# Side-chain changes in a minibinder against a winged helix-turn-helix regulator

A surface that mixes charged and nonpolar side chains poses a double problem: a binder must cover the nonpolar groups without stripping water from charges it cannot satisfy. The site studied here, on a winged helix-turn-helix transcriptional regulator from Acidobacteriota, was of this kind, with two helical segments flanking a histidine-bearing loop. Nothing was measured in the laboratory, and every structure and outcome below was computed.

Target sequence: MKPDDHLFLRIADRLKALSDPNRLKILHALEHHEMCVSEIRDLIGGSQANVSKHLARMRQSGLLEARREGTNVYYRVADSTAFAVCRTVCDALESQAVTERDALARGRAAAGGQIR

Starting binder, 88 residues: GGAEEAREIARRIFREVYRRYGKEDLSNAAISFNRLAYPELRERVAPEYFDDFAETVMELLRRYGFSEEDRARGRRIVDRMLRRLRRQ

Co-folded model of the target and the binder:
């Protein structure tokens, strides 16, 4: 396999690991400090099995790392560049939503003036 | 500074999170609260005032009508965050 193919496979895997609403929530829950599974569940909800599955997927991709302390496993962000990717997409979506909201508000104001 | 600053930080962050998520989106509210509060507490609130912060959050949860279950969840989240900050 050529070196560039290995890089593209790794990039794709990292992006696939981010492509889930619950995994995005987990990433952002871990922004400032590590957490074990029970702490993550307190923030995002869901079953232990589902949260653990997401954490395993994110660890396998290199987004998170884990450490064991007693009976608990603690997760932390291993690749902080994931936040920059998410922020870029978030900013674009917020800009699009403001544009759409303003257009809808103008349309409602035209119709709502008749209802006032 | 001090106790009143801790209370003001709690009120500001709680109200911002509540404005955005209400009581309907508890997971995003909890994530957002955790992300906003941690750095402000680390940088602006001495550990002796952490109880003022926590007590204010619990008062707001009661005042805004959160259920007993959701208030207990909020207590766990806040207590864990403050415990981590004390170890820093």
């Amino acid at each position: 396999m050529k070196p560039d193919d290995h890089l593209f496979l790794r990039i794709a895997d990292r992006l696939k690991a981010l492509s889930d609403p619950n995994r995005l929530k987990i990433l952002h829950a871990l922004e400032h400090h590590e957490m074990c599974v029970s702490e993550i569940r307190d923030l995002i909800g869901g079953s232990q099995a589902n949260v653990s599955k997401h954490l395993a997927r994110m660890r396998q991709s290199g987004l998170l790392e884990a450490r064991r302390e007693g009976t608990n496993v603690y997760y932390r962000v291993a690749d902080s560049t994931a936040f920059a990717v998410c922020r870029t997409v978030c900013d674009a979506l917020e800009s699009q939503a403001v544009t759409e909201r303003d257009a809808l508000a103008r349309g409602r104001a035209a119709a709502g003036g008749q209802i006032r | 500074g001090g106790a009143e600053e801790a209370r003001e930080i709690a009120r500001r962050i709680f109200r911002e999170v509540y404005r955005r998520y209400g009581k309907e989106d508890l997971s995003n509210a909890a994530i957002s609260f955790n992300r906003l509060a941690y750095p402000e507490l680390r940088e602006r609130v001495a550990p002796e005032y952490f109880d003022d912060f926590a007590e204010t959050v619990m008062e707001l949860l009661r005042r805004y009508g959160f259920s007993e279950e959701d208030r207990a969840r909020g207590r766990r989240i806040v207590d864990r965050m403050l415990r981590r900050l004390r170890r820093q």

The binder faced the target with two helices. From helix 2, S27, A30 and I31 met the target around K25, A29, L43 and I44, while R35, Y38 and P39 lay along its H28 and E31–H33. From helix 4, R73, R76, I77, R80 and R84 mainly faced the target's E34, E39, D42 and L43. Each variant was made from, and compared with, the baseline, meaning the best design up to that point. All changes were in the binder.

## R35T and R76K

With R35T and R76K, the binder was predicted to bind far worse. R35 had formed a salt bridge with the target's E31, and R76 one with its D42. Threonine is short and neutral, and lysine offers fewer hydrogen bonds than arginine, so either may have mattered. No reliable complex emerged to distinguish them.

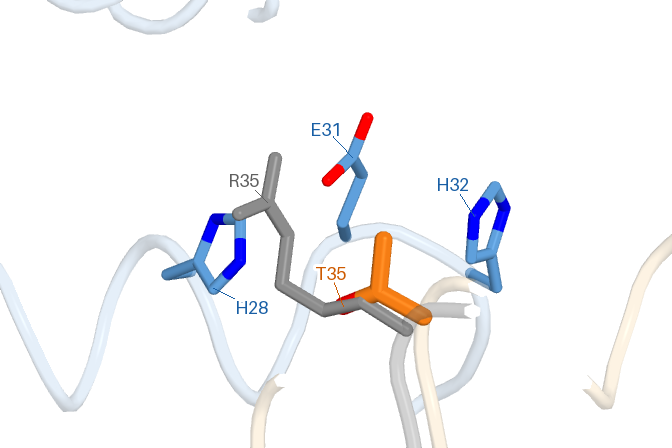
R35T beside the target's H28, E31 and H32, with the old side chain gray, the new one orange and target residues blue. Each close-up shows one of several predicted models, with close polar atoms joined by dashes; the text follows the consensus of the predictions, so the two can differ.

## R35P, Y38M and R80L

The variant carrying R35P, Y38M and R80L was predicted to bind worse. It removed the arginines paired with the target's E31 and D42 and the ring lying against its H32 and H33. Proline may also have distorted helix 2, but the binder's placement was too uncertain to tell.

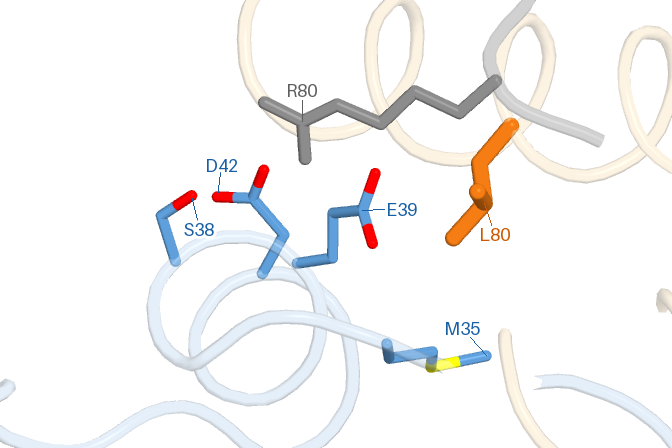
R80L with the target's M35, S38, E39 and D42.

## R84H

R84H was predicted to bind better and became the baseline. The arginine had reached the target's H33, E34 and E39, whereas histidine rested only on H33. Meanwhile, the binder's R83 took over the salt bridge to E39. The compact ring probably suited the loop while leaving that acid to a neighbour, although the binder's R87 came near the target's like-charged R67.

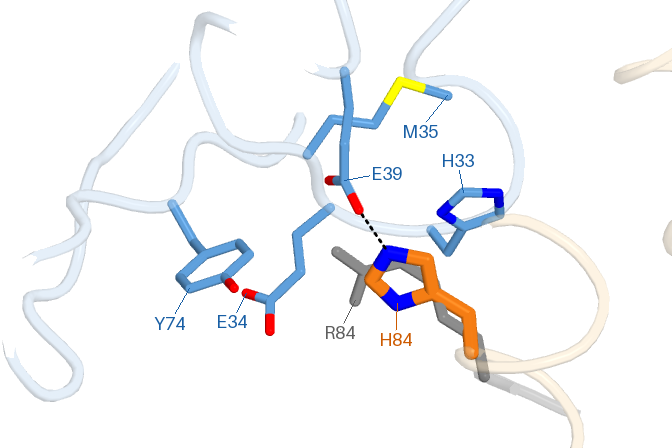
R84H with the target's H33, E34, M35, E39 and Y74.

## P39Y

Predicted binding was worse after P39Y. Tyrosine lay against the target's H32, as proline had, but R35 lost its backbone hydrogen bond with H32 and I31 left the target's A29. The larger ring may have shifted helix 2.

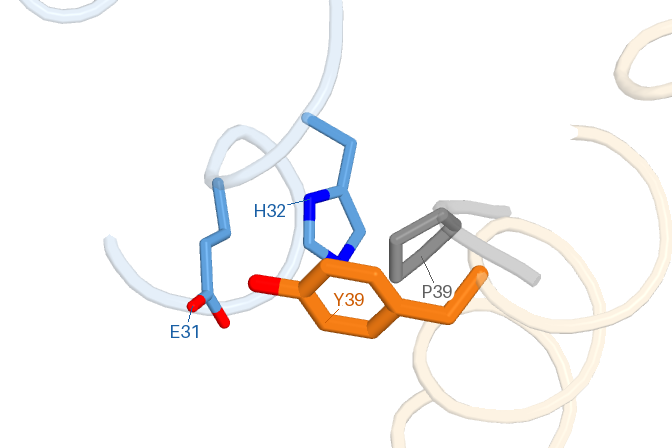
P39Y with the target's E31 and H32.

## R76L and H84F

Together, R76L and H84F were predicted to bind far worse, and no dependable complex was obtained. Leucine could not replace the salt bridge to the target's D42, and phenylalanine put a wholly nonpolar ring where histidine had met its H33. Either could have been responsible.

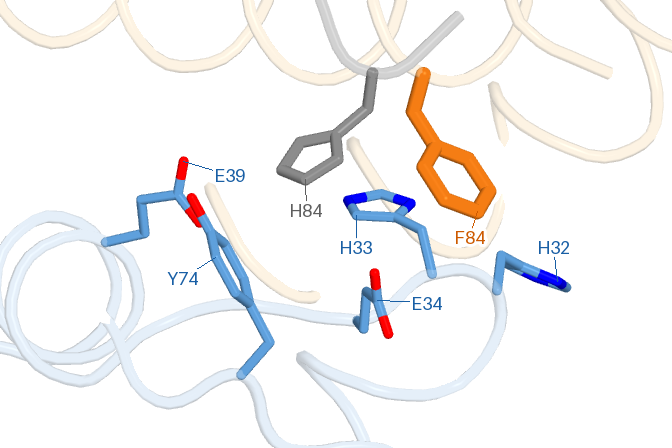
H84F with the target's H32, H33, E34, E39 and Y74.

## Y38N and P39V

The Y38N and P39V variant was expected to bind worse. Asparagine touched the target's H32 but no longer its H33, and valine only grazed H32. Thinner coverage of these histidines plausibly outweighed a new hydrogen bond from S27 to the target's I44 backbone.

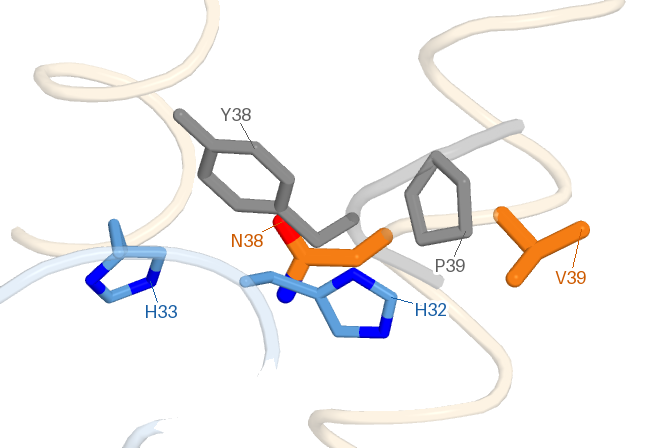
Y38N and P39V with the target's H32 and H33.

## N28D and A30S

Combining N28D with A30S gave a binder predicted to bind worse. Aspartate turned a glancing contact with the target's K25 into a salt bridge, but R83 lost its own with the target's E39. Serine stayed against the target's L43, where a hydroxyl was perhaps less suitable than alanine's methyl group.

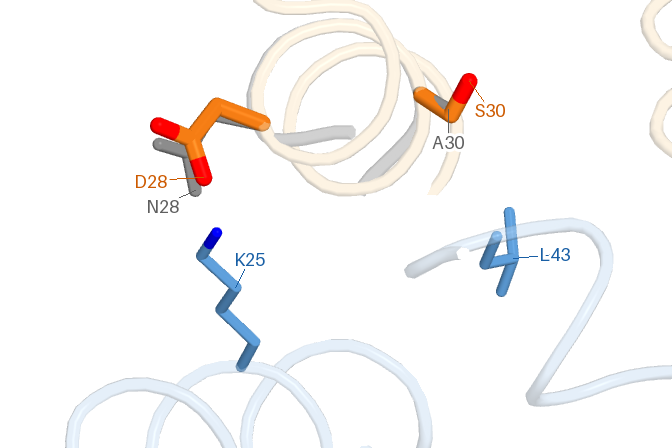
A30S and N28D with the target's K25 and L43.

## A30W and H84N

A30W with H84N was predicted to bind worse. Despite its size, tryptophan made less contact with the target's L43 than alanine had, suggesting a poor fit. Asparagine stayed on the target's H33 and added a hydrogen bond to it, but its separate effect was unknown.

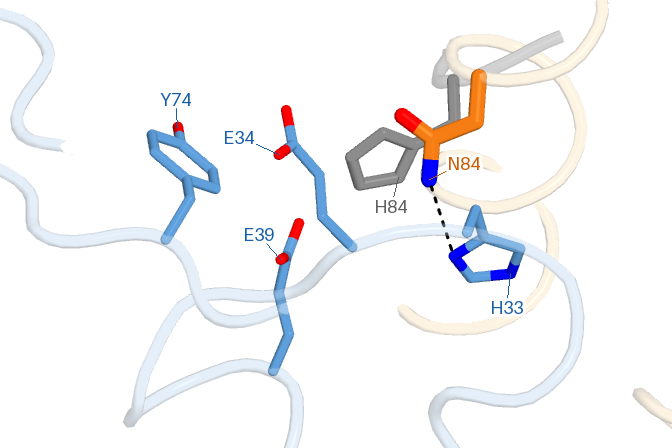
H84N with the target's H33, E34, E39 and Y74.

## R15E, P39E and R80S

R15E, P39E and R80S produced a variant predicted to bind far better, and all three were carried forward. Position 15, in helix 1, had no lasting target contact before or after, and the glutamate replacing P39 only brushed the target's H32. R80 had bonded to the target's D42 and S38 backbone, whereas serine hydrogen-bonded to the target's E39. Less crowding of positive charge in helix 4 may have helped, but the contacts did not explain so large a gain.

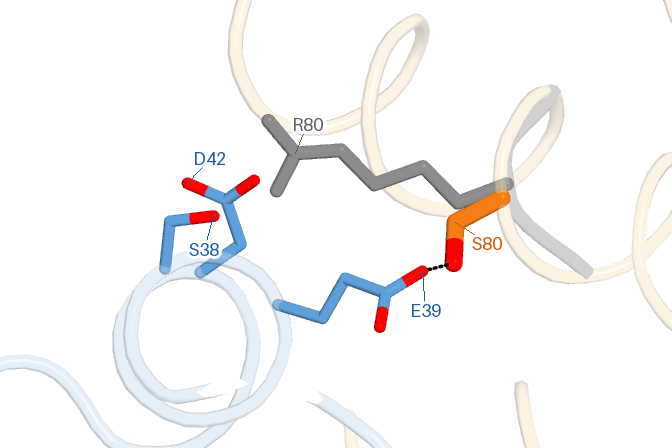
R80S with the target's S38, E39 and D42.

## R35Q, Y38F and R73A

The model predicted far worse binding for R35Q, Y38F and R73A. Glutamine traded the salt bridge with the target's E31 for hydrogen bonds to H28 and E31, and phenylalanine preserved the contacts with H32 and H33. Alanine lost R73's hydrogen bonds to the backbone of the target's D42 and L43. The two lost arginines were the likelier causes.

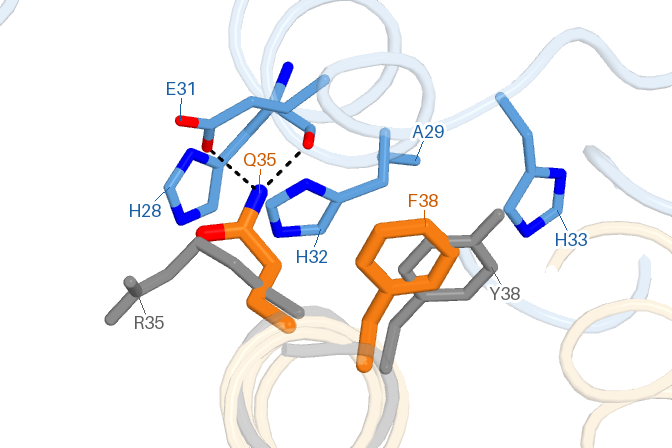
R35Q and Y38F with the target's H28, A29, E31, H32 and H33.

## I31V and N34Y

With I31V and N34Y, the binder was predicted to bind better, and this variant became the baseline. Valine gave up the target's K25 and I44, kept H28 and reached A29. Asparagine had rested on the target's L43, whereas tyrosine spanned H33, M35 and L43 and hydrogen-bonded to H33. A ring with a polar tip seemed well suited to this mixed patch, though neither change was tried alone.

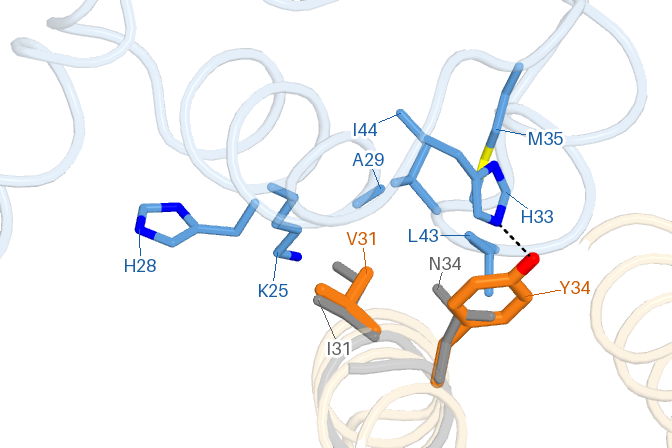
I31V and N34Y with the target's K25, H28, A29, H33, M35, L43 and I44.

## L26M, A30F and Y34Q

L26M, A30F and Y34Q led to worse predicted binding. Methionine, like leucine, scarcely reached the target's L43, and phenylalanine touched it as alanine had. Glutamine hydrogen-bonded to the target's H33 and A29 backbone but no longer lay against H33 or M35, suggesting that polar bonds could not replace the ring's coverage.

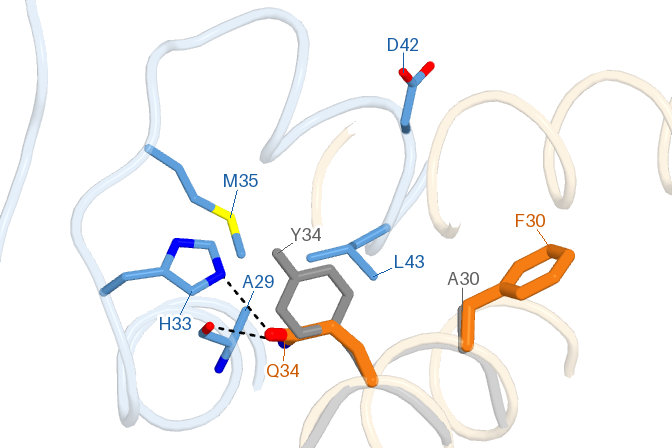
Y34Q and A30F with the target's A29, H33, M35, D42 and L43.

## S27T, R73N and R83Q

The S27T, R73N and R83Q variant was predicted to bind far worse and could not be placed reliably. S27 had hydrogen-bonded to the target's K25, R73 to its D42 and L43 backbone, and R83 had paired with its E39. Threonine retained a hydroxyl, but both amides were shorter than arginine and uncharged.

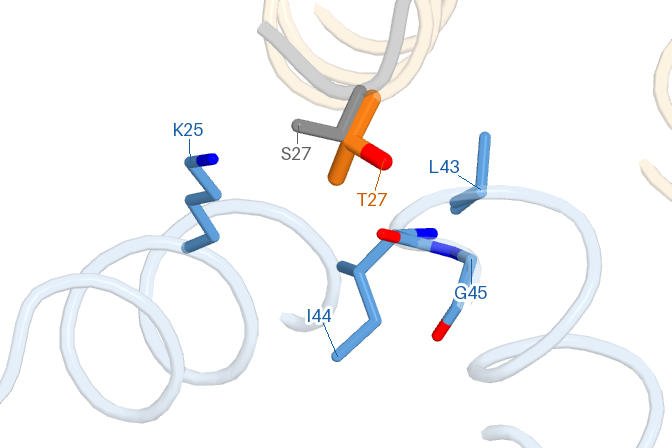
S27T, laid onto the earlier design's pose, with the target's K25, L43, I44 and G45.

## Y34G, R73W and R76W

Far worse binding was predicted for Y34G, R73W and R76W, with no credible binding geometry. Glycine removed the ring covering the target's H33, M35 and L43, while bulky, neutral tryptophans replaced the arginines around its D42. Any of these could have disrupted the interface.

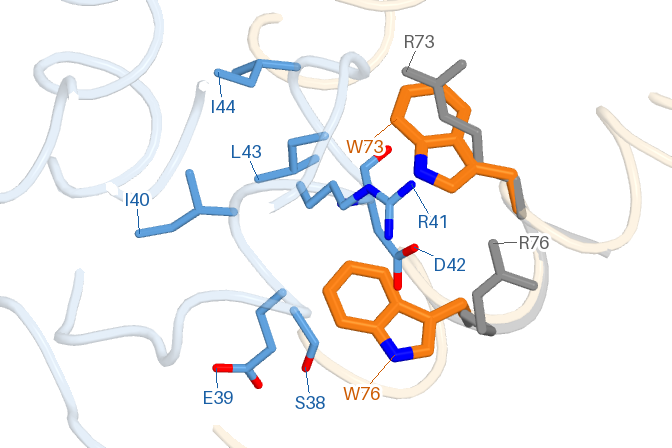
R73W and R76W, laid onto the earlier design's pose, with the target's S38 through I44.

## R73M

R73M alone was predicted to bind far worse. Methionine lay against the target's D42 but could not donate hydrogen bonds to the D42 and L43 backbone, and R76 and S80 also lost some contact. Carbonyls near the end of a helix often lack partners, so arginine probably served as a positively charged cap.

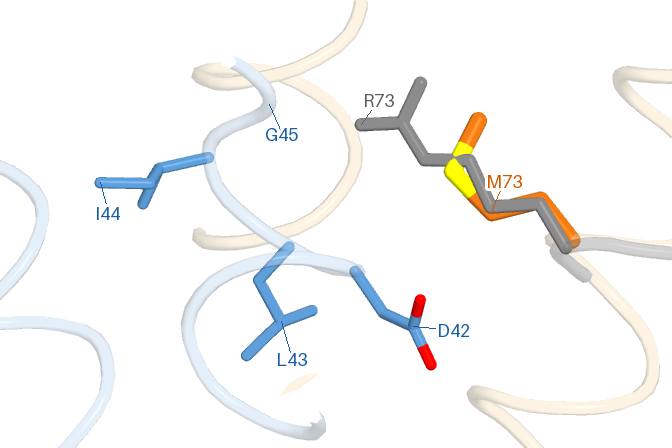
R73M with the target's D42, L43, I44 and G45.

## Y38M and R76K

Y38M paired with R76K was predicted to bind far worse. Methionine kept the contacts with the target's H32 and H33, whereas lysine touched its D42 without forming the salt bridge. That loss was the likelier cause, suggesting that positive charge alone was insufficient.

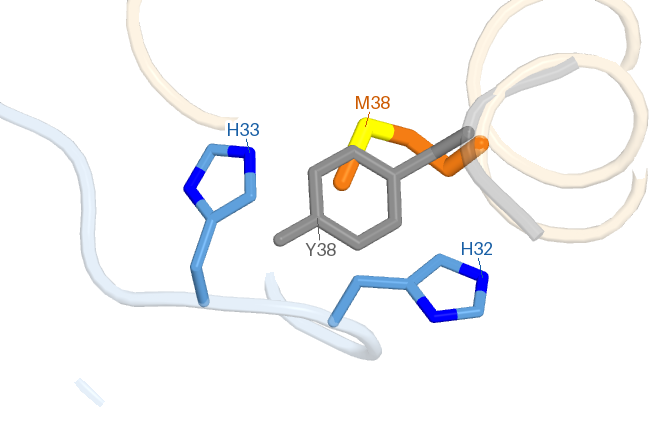
Y38M with the target's H32 and H33.

## R73Y

The single change R73Y was also predicted to bind far worse, leaving the complex poorly defined. Tyrosine's lone, neutral hydroxyl presumably could not reproduce arginine's hydrogen bonds to the target's D42 and L43 backbone.

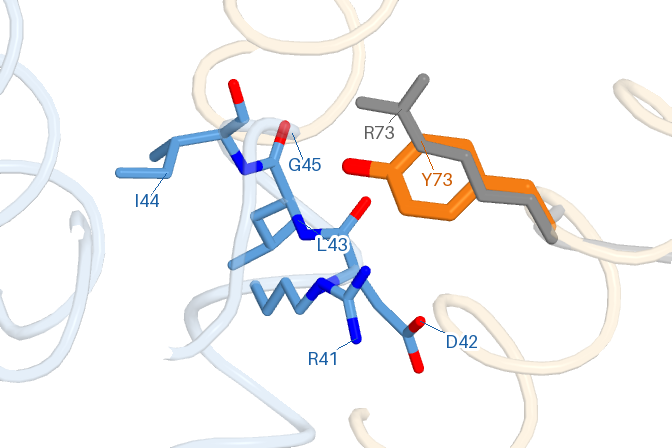
R73Y, laid onto the earlier design's pose, with the target's R41 through G45.

## The resulting design and what the target favored

The best design carried R15E, I31V, N34Y, P39E, R80S and R84H. It had a confidently modelled interface and was predicted to bind far better than the starting binder.

Final sequence: GGAEEAREIARRIFEEVYRRYGKEDLSNAAVSFYRLAYEELRERVAPEYFDDFAETVMELLRRYGFSEEDRARGRRIVDSMLRHLRRQ

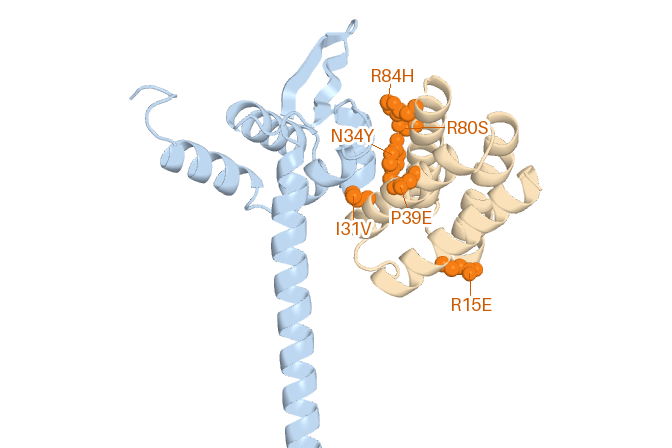
The final complex, with the target pale blue, the binder pale orange and side chains that differ from the start as orange spheres.

The predictions most clearly favored arginine at binder position 73, donating hydrogen bonds to the target's D42 and L43 backbone. They also favored arginines at 76 and 35, paired with the target's D42 and E31, although these were changed only in combination. Around the target's H33 and E39, they preferred histidine at 84 and accommodated serine at 80, with R83 supplying the salt bridge.

On helix 2, the favored arrangement was compact side chains at 27, 30 and 31, tyrosine at 34 across the target's H33, M35 and L43, and tyrosine at 38 over its H32 and H33. The predictions argued against replacing R73 and against tyrosine at 39. More tentatively, they discouraged any substitute for R76 or R35, including lysine at 76, large rings at 30, and loss of the ring at 34.